Researcher: The target is an alpha/beta hydrolase family protein from Armatimonadota: MSNKSTLILHGWGGNKPEHWQEHLAATLTAAGQTVHYPKLPEPTAPNLELWIAGQEAAFAAAGDPDNLTVVCHSLGAITYLHVASRATAKLAERVLLVAPPYVVPGIPPWSAPATVDTFFPPPLNADAIAKAATVTHLVGGNDDDYATWEQMETYAKRLGIECTMLPGAGHISPYWGYGKWEWVENWCLGSAELPPVAKK

The starting nanobody, numbered sequentially, is: QVQLVETGGGLVQAGGSLRLSCAASGNIFSIFVMGWFRQAPGKQRELVAAIYRDGITAYADSVKGRFTISRDNTKGSVYLQMNSLKPEDTAVYYCAAALLFRGKPSETYWGRGTQVTVSS

The two are predicted to dock like this:
Amino acid sequence: MSNKSTLILHGWGGNKPEHWQEHLAATLTAAGQTVHYPKLPEPTAPNLELWIAGQEAAFAAAGDPDNLTVVCHSLGAITYLHVASRATAKLAERVLLVAPPYVVPGIPPWSAPATVDTFFPPPLNADAIAKAATVTHLVGGNDDDYATWEQMETYAKRLGIECTMLPGAGHISPYWGYGKWEWVENWCLGSAELPPVAKK
Amino acid sequence: QVQLVETGGGLVQAGGSLRLSCAASGNIFSIFVMGWFRQAPGKQRELVAAIYRDGITAYADSVKGRFTISRDNTKGSVYLQMNSLKPEDTAVYYCAAALLFRGKPSETYWGRGTQVTVSS
Repeated sequence: MSNKSTLILHGWGGNKPEHWQEHLAATLTAAGQTVHYPKLPEPTAPNLELWIAGQEAAFAAAGDPDNLTVVCHSLGAITYLHVASRATAKLAERVLLVAPPYVVPGIPPWSAPATVDTFFPPPLNADAIAKAATVTHLVGGNDDDYATWEQMETYAKRLGIECTMLPGAGHISPYWGYGKWEWVENWCLGSAELPPVAKK
Repeated sequence: QVQLVETGGGLVQAGGSLRLSCAASGNIFSIFVMGWFRQAPGKQRELVAAIYRDGITAYADSVKGRFTISRDNTKGSVYLQMNSLKPEDTAVYYCAAALLFRGKPSETYWGRGTQVTVSS
């Protein structure tokens, strides 16, 4: 019970102080939990292999997968799918995939830096996901700019995991009102259960 | 459905600064990305900077560290602060915007352009 830990995996660009992952790290640390919150390299021009290696190093440093909760946001969730597909052993007890994008960035003529393109399509390996964690759950909004709910449901179906739609949650980011997200903090502390609940 | 009007272009000496403004009208609350493109004579139009409604930005490599894009979603306005200007920045600068419906891109709406000329 007292040896539970949490690994927080950010998305593109890292997080500003108001992001729910920043609040989560602070709340869990104040509660005495061990928190792993790596800064992945070049977050505004991410490299797939460096992000995979960064997450792999974080899992190795966390250790003790039977007591590890993992919370991934956006491109961090996509990167986790790559990490899990390569893993040879269990990585965590519980994994939350928050707002995984579907759309390859770069809606012509609006090309994003090409480095993000290499993250897509992520491997959708149901066997690997099941071996990587005891529970994996996907949560997303129905109005996300980077994926439809149908596309996120397709991810969940192909991964063999359950999913939850939060109406109006968008990309589950500060722009959409997800500064502090009480449910995820309580879930990581052990005082709330799946399925995820929208911010208050 | 969206109309875009650029202002702030002009003539400036190398090393100088300009600030471009673009005002959108029409269906402004559906705009998910706004930005600036430029086209020099004889060249293809290229992305200069983009800003998404959640604040994510992208820049062309040639302008990183010199140009800053910002956005006011309530006004439907986008701005480009251009510092340390070089003669190779000379171009017509176009404001652009796109909506996103259910994960699919909309057509891109274009302004008529504003001339930026950087003298050596």

Where does it sit?

Modeller: Mostly on target loops, around W12, G106–P113, D145–Y146 and S173–W176. Binder V33, F37, L47, A50, A96 and A98 surround target W110, in a short helix, while binder R53 forms a salt bridge with target D145. All structures and outcomes here are computed, not measured.

Researcher: Do L100I, R102L and P105D, all in CDR3, damage the interface?

Modeller: Yes, binding likely suffers. Binder L100 and P105 lie against target D145 and I107, and R102 grazes target T148. The mutant has no reliable pose, so the cause is unclear.

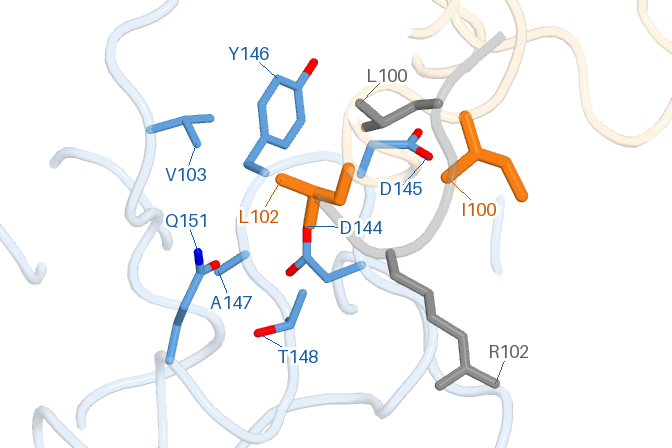
Close-up of R102L and L100I near target D145 and T148, with old side chains gray, new ones orange and target residues blue. Each close-up shows one of several predicted models, with close polar atoms joined by dashes; the discussion ignores those that don't recur across predictions.

Researcher: What do F32P, A58N and A98S do to affinity?

Modeller: They raise predicted affinity, making this mutant the parent. In CDR1, P32 loosens the contact with target D145. In CDR2, residue 58 trades a light touch on target P113 for others on W110 and A112, while S98 stays against target W110. These modest shifts don't explain the gain.

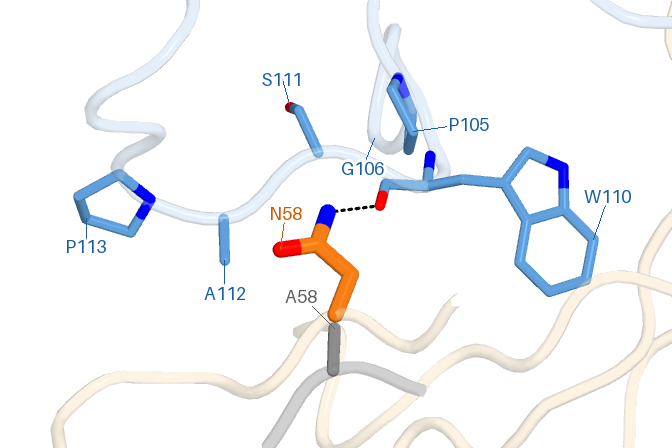
Close-up of A58N with target W110, A112 and P113.

Researcher: Are Y52H, F101L and R102P expected to increase affinity?

Modeller: Yes, an increase is expected, and they carry forward. The pose shifts. Where CDR2's Y52 simply rests on target Y146, histidine hydrogen-bonds to it and to the target S111 backbone, and reaches W12. Those bonds may outweigh R102's lost bond to the target D144 backbone. Residue 101 has no steady contact either way.

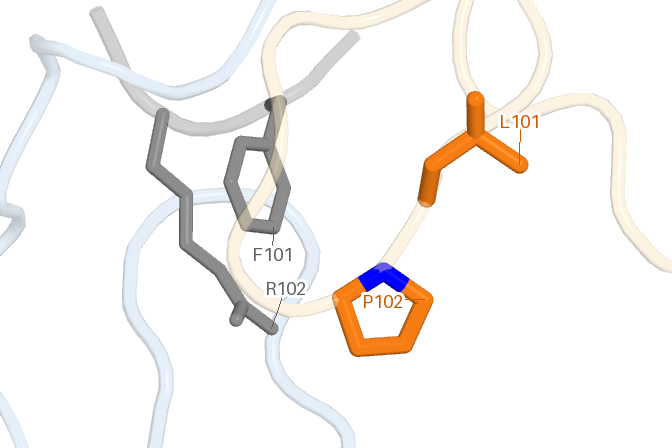
Close-up of R102P and F101L, the old binder laid onto the new pose, with no target residue close enough to draw.

Researcher: Do R53G, S98N and L100F do anything to binding?

Modeller: Yes, they greatly weaken predicted binding, leaving no dependable pose. Binder S98 touches target P108 and L100 skims D145, but my suspect is CDR2's R53: glycine can neither pair with target D145 nor lie against Y175 and W176.

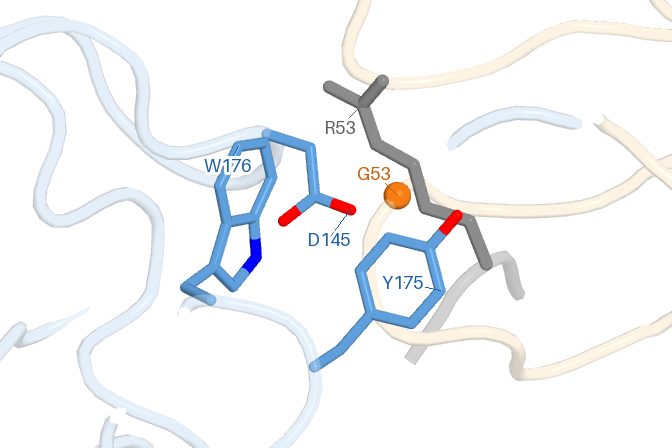
Close-up of R53G with target D145, Y175 and W176.

Researcher: What verdict would you give N58V with S106Y?

Modeller: Neutral; predicted binding is about flat, so the parent stays. Residue 58 exchanges its hydrogen bond to the target W110 backbone for packing on W12. CDR3's residue 106 exchanges bonds to target G106 for packing along I107–P109. Nonpolar contact may offset the lost bonds.

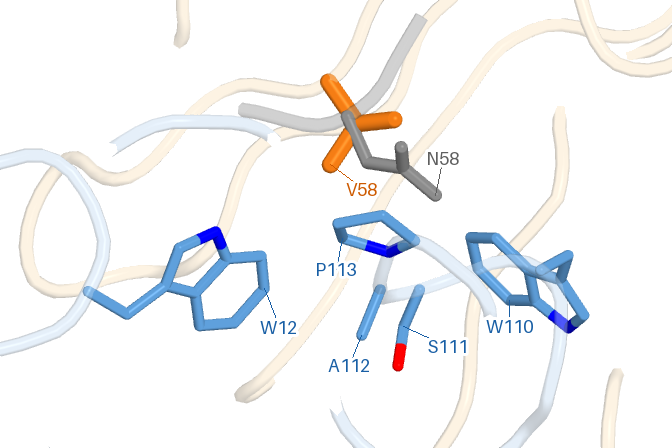
Close-up of N58V with target W12 and W110–P113.

Researcher: Are P32I, H52F and S98A harmful or helpful?

Modeller: Very harmful, the predictions say. I32 and A98 keep their target partners, D145 and P108. F52 still lies against target S111 and Y146 but cannot hydrogen-bond through its ring, a plausible cost. Binder N58 also loses its bond to target W110.

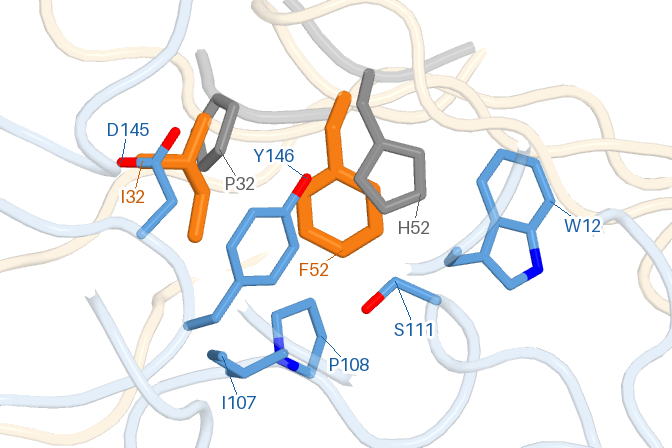
Close-up of H52F and P32I with target S111, D145 and Y146.

Researcher: Would V33H, S98N and L100Y hurt the interface?

Modeller: Yes, binding likely drops. In CDR1, H33 adds a hydrogen bond to target S111. N98 moves from target P108 to W110, and Y100 from D145 to P109. Binder H52 gains a bond to target D145 but loses W12 and its S111 bond, so the larger side chains may displace it.

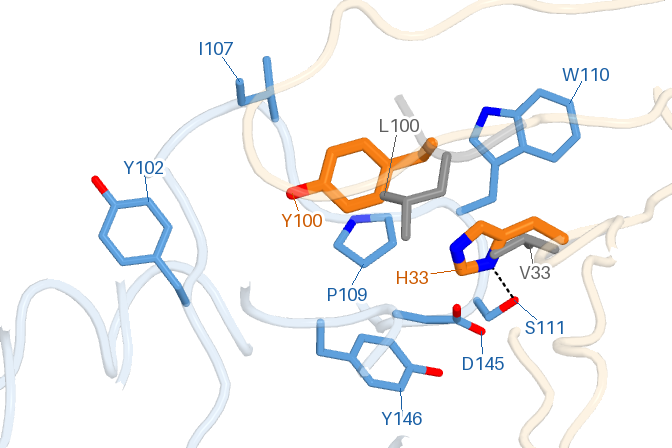
Close-up of V33H and L100Y with target P109, W110 and S111.

Researcher: How do G55S, A96F and P105I affect affinity?

Modeller: They reduce predicted affinity. CDR2's S55 newly brushes target W12, I105 moves from target G106 to P108, and F96, at the base of CDR3, still meets target W110. The pose shifts and binder A50 loses that tryptophan, suggesting the phenyl ring crowds it.

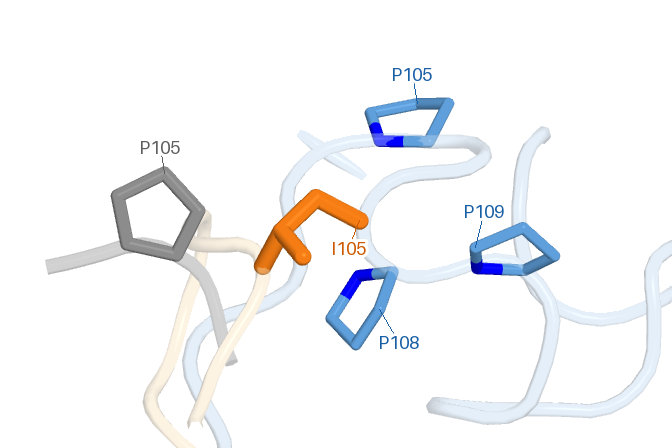
Close-up of P105I with target P105, P108 and P109.

Researcher: Should G35V with K104R increase affinity?

Modeller: No; a large decrease is expected. CDR3's residue 104 stays clear of the target. Valine at CDR1's position 35 presses on target W110, which glycine only grazes, while binder V33 loses target S111 and H52 loses W12. The tryptophan may need the room glycine leaves.

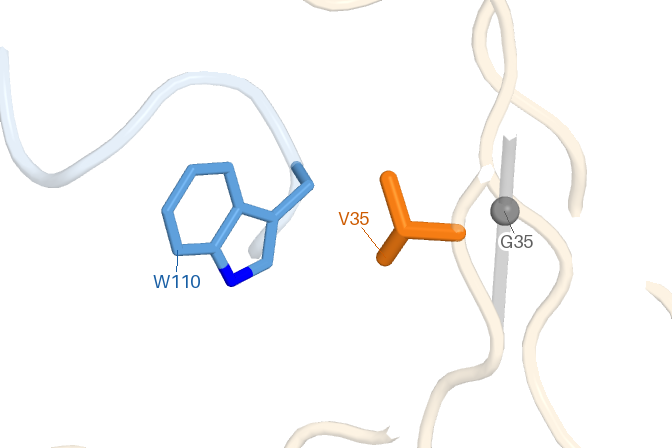
Close-up of G35V with target W110.

Researcher: Do N58H, A96Y and S106T change binding at all?

Modeller: Yes, they weaken it sharply in the prediction. The pose shifts, H58 loses asparagine's hold on target W110–P113, and T106 swaps bonds to target G106 for contact with P108. Y96 hardly reaches target W110, where alanine packs, again suggesting a ring fits poorly here.

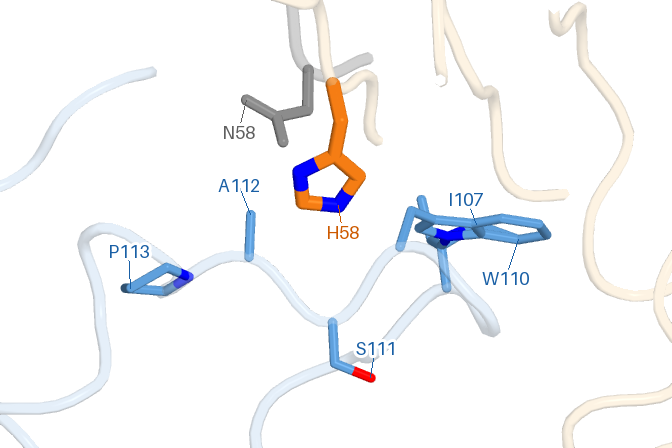
Close-up of N58H with target W110–P113.

Researcher: What is your verdict on G35P, R53K and G55A?

Modeller: Strongly unfavourable; predicted binding falls and no trustworthy pose emerges. Lysine keeps the charge but lacks arginine's flat guanidinium group, which may suit target D145, Y175 and W176. Proline could equally distort the strand beside target W110. G55 has no steady contact to lose, though its flexibility could matter.

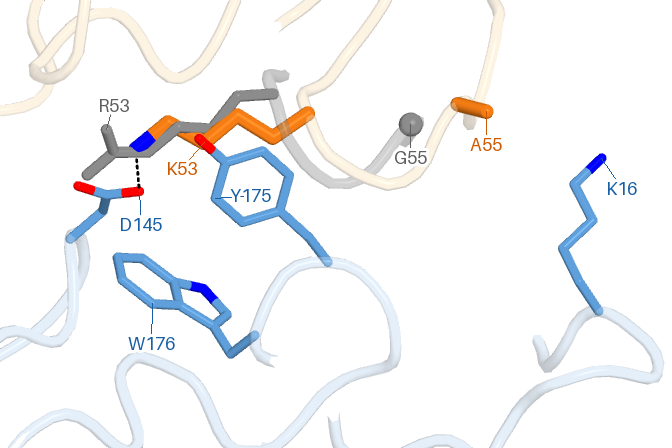
Close-up of R53K and G55A with target K16, D145, Y175 and W176.

Researcher: Do P105L, S106I and T108Y in CDR3 help or harm?

Modeller: They harm predicted binding. L105 drifts off target G106, and I106 gives up serine's bonds to that glycine, merely brushing I107. Y108 packs against target P108 and W110 but loses threonine's hydrogen bond to W110. The new packing seems insufficient compensation.

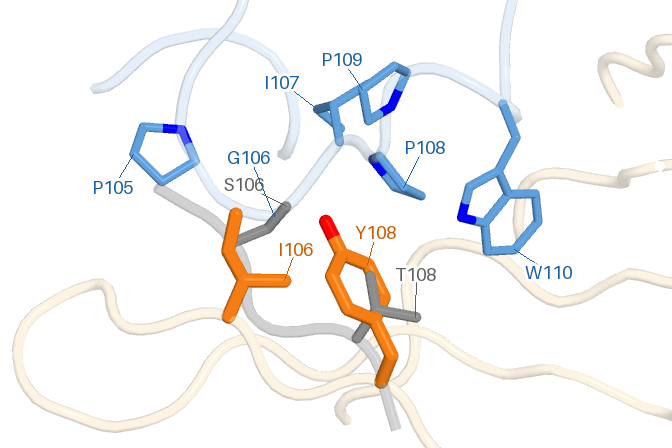
Close-up of S106I and T108Y with target G106–W110.

Researcher: Do N58M, S106L and T108Y damage the interface?

Modeller: Yes, binding likely suffers badly. M58 still covers target S111–P113 and adds W12, but loses the W110 backbone bond. L106 trades its target G106 bonds for contact with P108, and Y108 loses the target altogether. Unlike in the N58V/S106Y mutant, T108's bond to target W110 is mutated away too, which may matter.

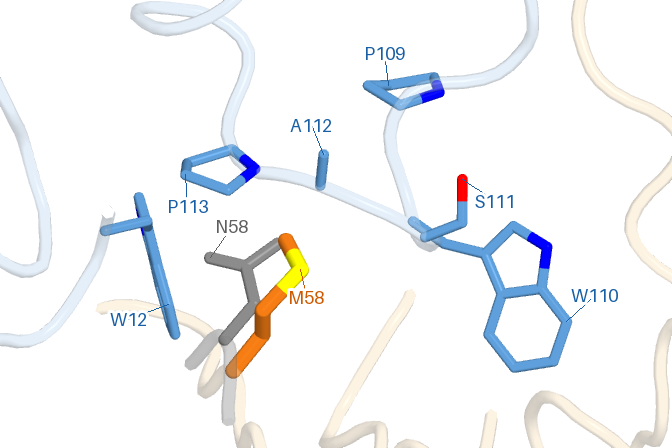
Close-up of N58M with target W12 and P109–P113.

Researcher: What do P32F, K104R and P105D do to affinity?

Modeller: They lower it in the prediction. F32 keeps target D145, D105 stays marginal near target G106, and the previously free residue 104 bonds to the target D144 backbone. Binder T108, however, leaves target W110, perhaps because CDR3 is drawn elsewhere.

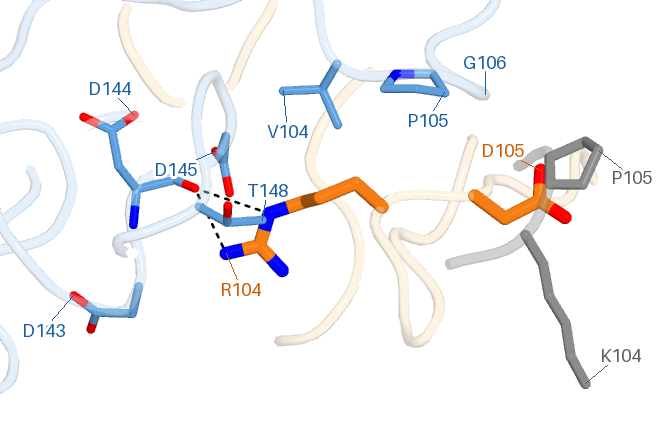
Close-up of K104R and P105D near target G106 and D144, the old binder laid onto the new pose.

Researcher: Is V33Y with P105Q expected to raise affinity?

Modeller: No; a steep decrease is expected. Q105 loses a faint contact with target G106. Y33 keeps target W110 and S111, adds P108 and bonds to Y146. But binder H52 loses target W12 and its S111 bond, as with V33H, suggesting a ring at 33 disturbs its neighbour.

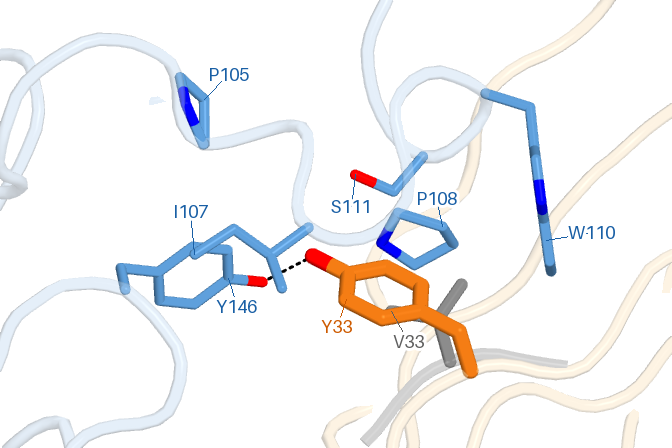
Close-up of V33Y with target P108, W110, S111 and Y146.

Researcher: Do A50I, N58W and A96I do anything to binding?

Modeller: Yes, they weaken modelled binding considerably. The pose shifts, and positions 50, in CDR2, and 96 both lose target W110, as does framework L47. I50 meets target P109 instead, while W58 retains only P113. Bulk probably overfills the tryptophan's pocket.

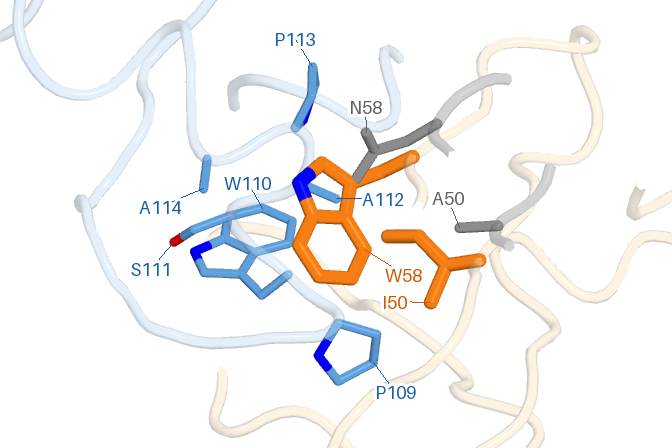
Close-up of N58W and A50I with target P109–A114.

Researcher: How would you judge H52N with L100K?

Modeller: Favourable; predicted binding goes up, and this mutant becomes the parent. N52 sheds histidine's packing and target S111 bond but keeps the bond to Y146. Residue 100 moves from grazing target D145 to grazing G106. Binder R53 gains a hydrogen bond to target Y175, and D54 bonds to target S173 and the Y175 backbone. The smaller asparagine may let CDR2 settle, though neither mutation is isolated.

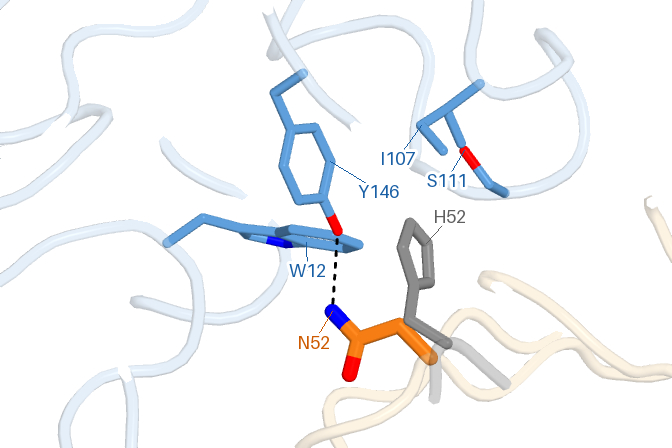
Close-up of H52N with target W12, S111 and Y146.

Researcher: Are N52P, D54A and G55E, in CDR2, harmful or helpful?

Modeller: Severely harmful, by prediction, with no credible pose. Proline cannot make N52's bond to target Y146, and alanine lacks the carboxylate D54 offers target S173 and Y175. G55 just skims target K16. Losing the polar network is a plausible cause, as is a distorted loop.

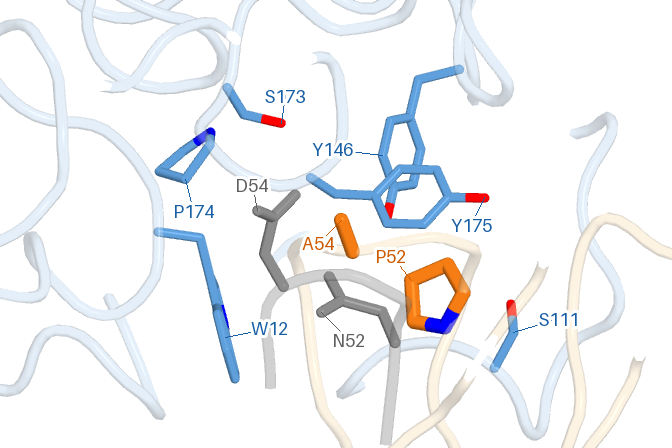
Close-up of D54A and N52P with target Y146, S173 and Y175.

Researcher: Which design comes out best overall?

Modeller: The one carrying F32P, Y52N, A58N, A98S, L100K, F101L and R102P. It has a confident modelled interface and is predicted to bind far better than the start: QVQLVETGGGLVQAGGSLRLSCAASGNIFSIPVMGWFRQAPGKQRELVAAINRDGITNYADSVKGRFTISRDNTKGSVYLQMNSLKPEDTAVYYCAASLKLPGKPSETYWGRGTQVTVSS

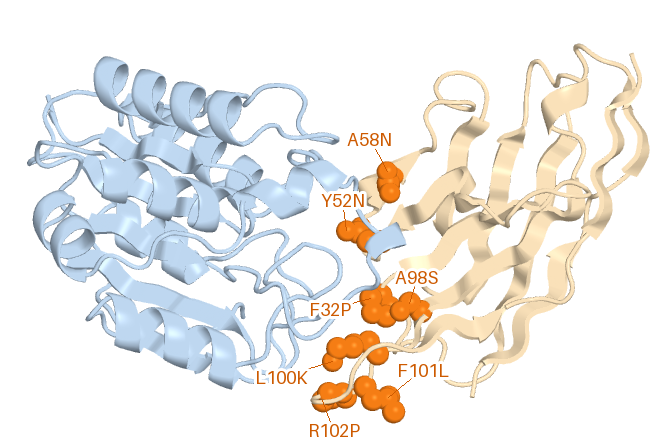
The whole final complex, target pale blue and binder pale orange, with side chains that differ from the start as orange spheres.

Researcher: So what does this target want from a binder?

Modeller: The predictions favour a roomy nonpolar pocket for target W110, lined by binder V33, F37, L47, A50 and A96, with glycine at 35. They also favour a polar CDR2: arginine at 53 for target D145, Y175 and W176, aspartate at 54 for S173 and Y175, and a compact hydrogen-bonding residue at 52 for Y146. Binder I56 covers target W12, and asparagine at 58 suits the target W110 backbone, though valine is tolerated alongside S106Y.

They disfavour enlarging positions 33, 35, 50 or 96, replacing R53, removing hydrogen bonding at 52, and putting tyrosine at 108. Because mutations come in groups, each preference is an inference, but added contact repeatedly fails to improve predicted binding when existing contacts are displaced.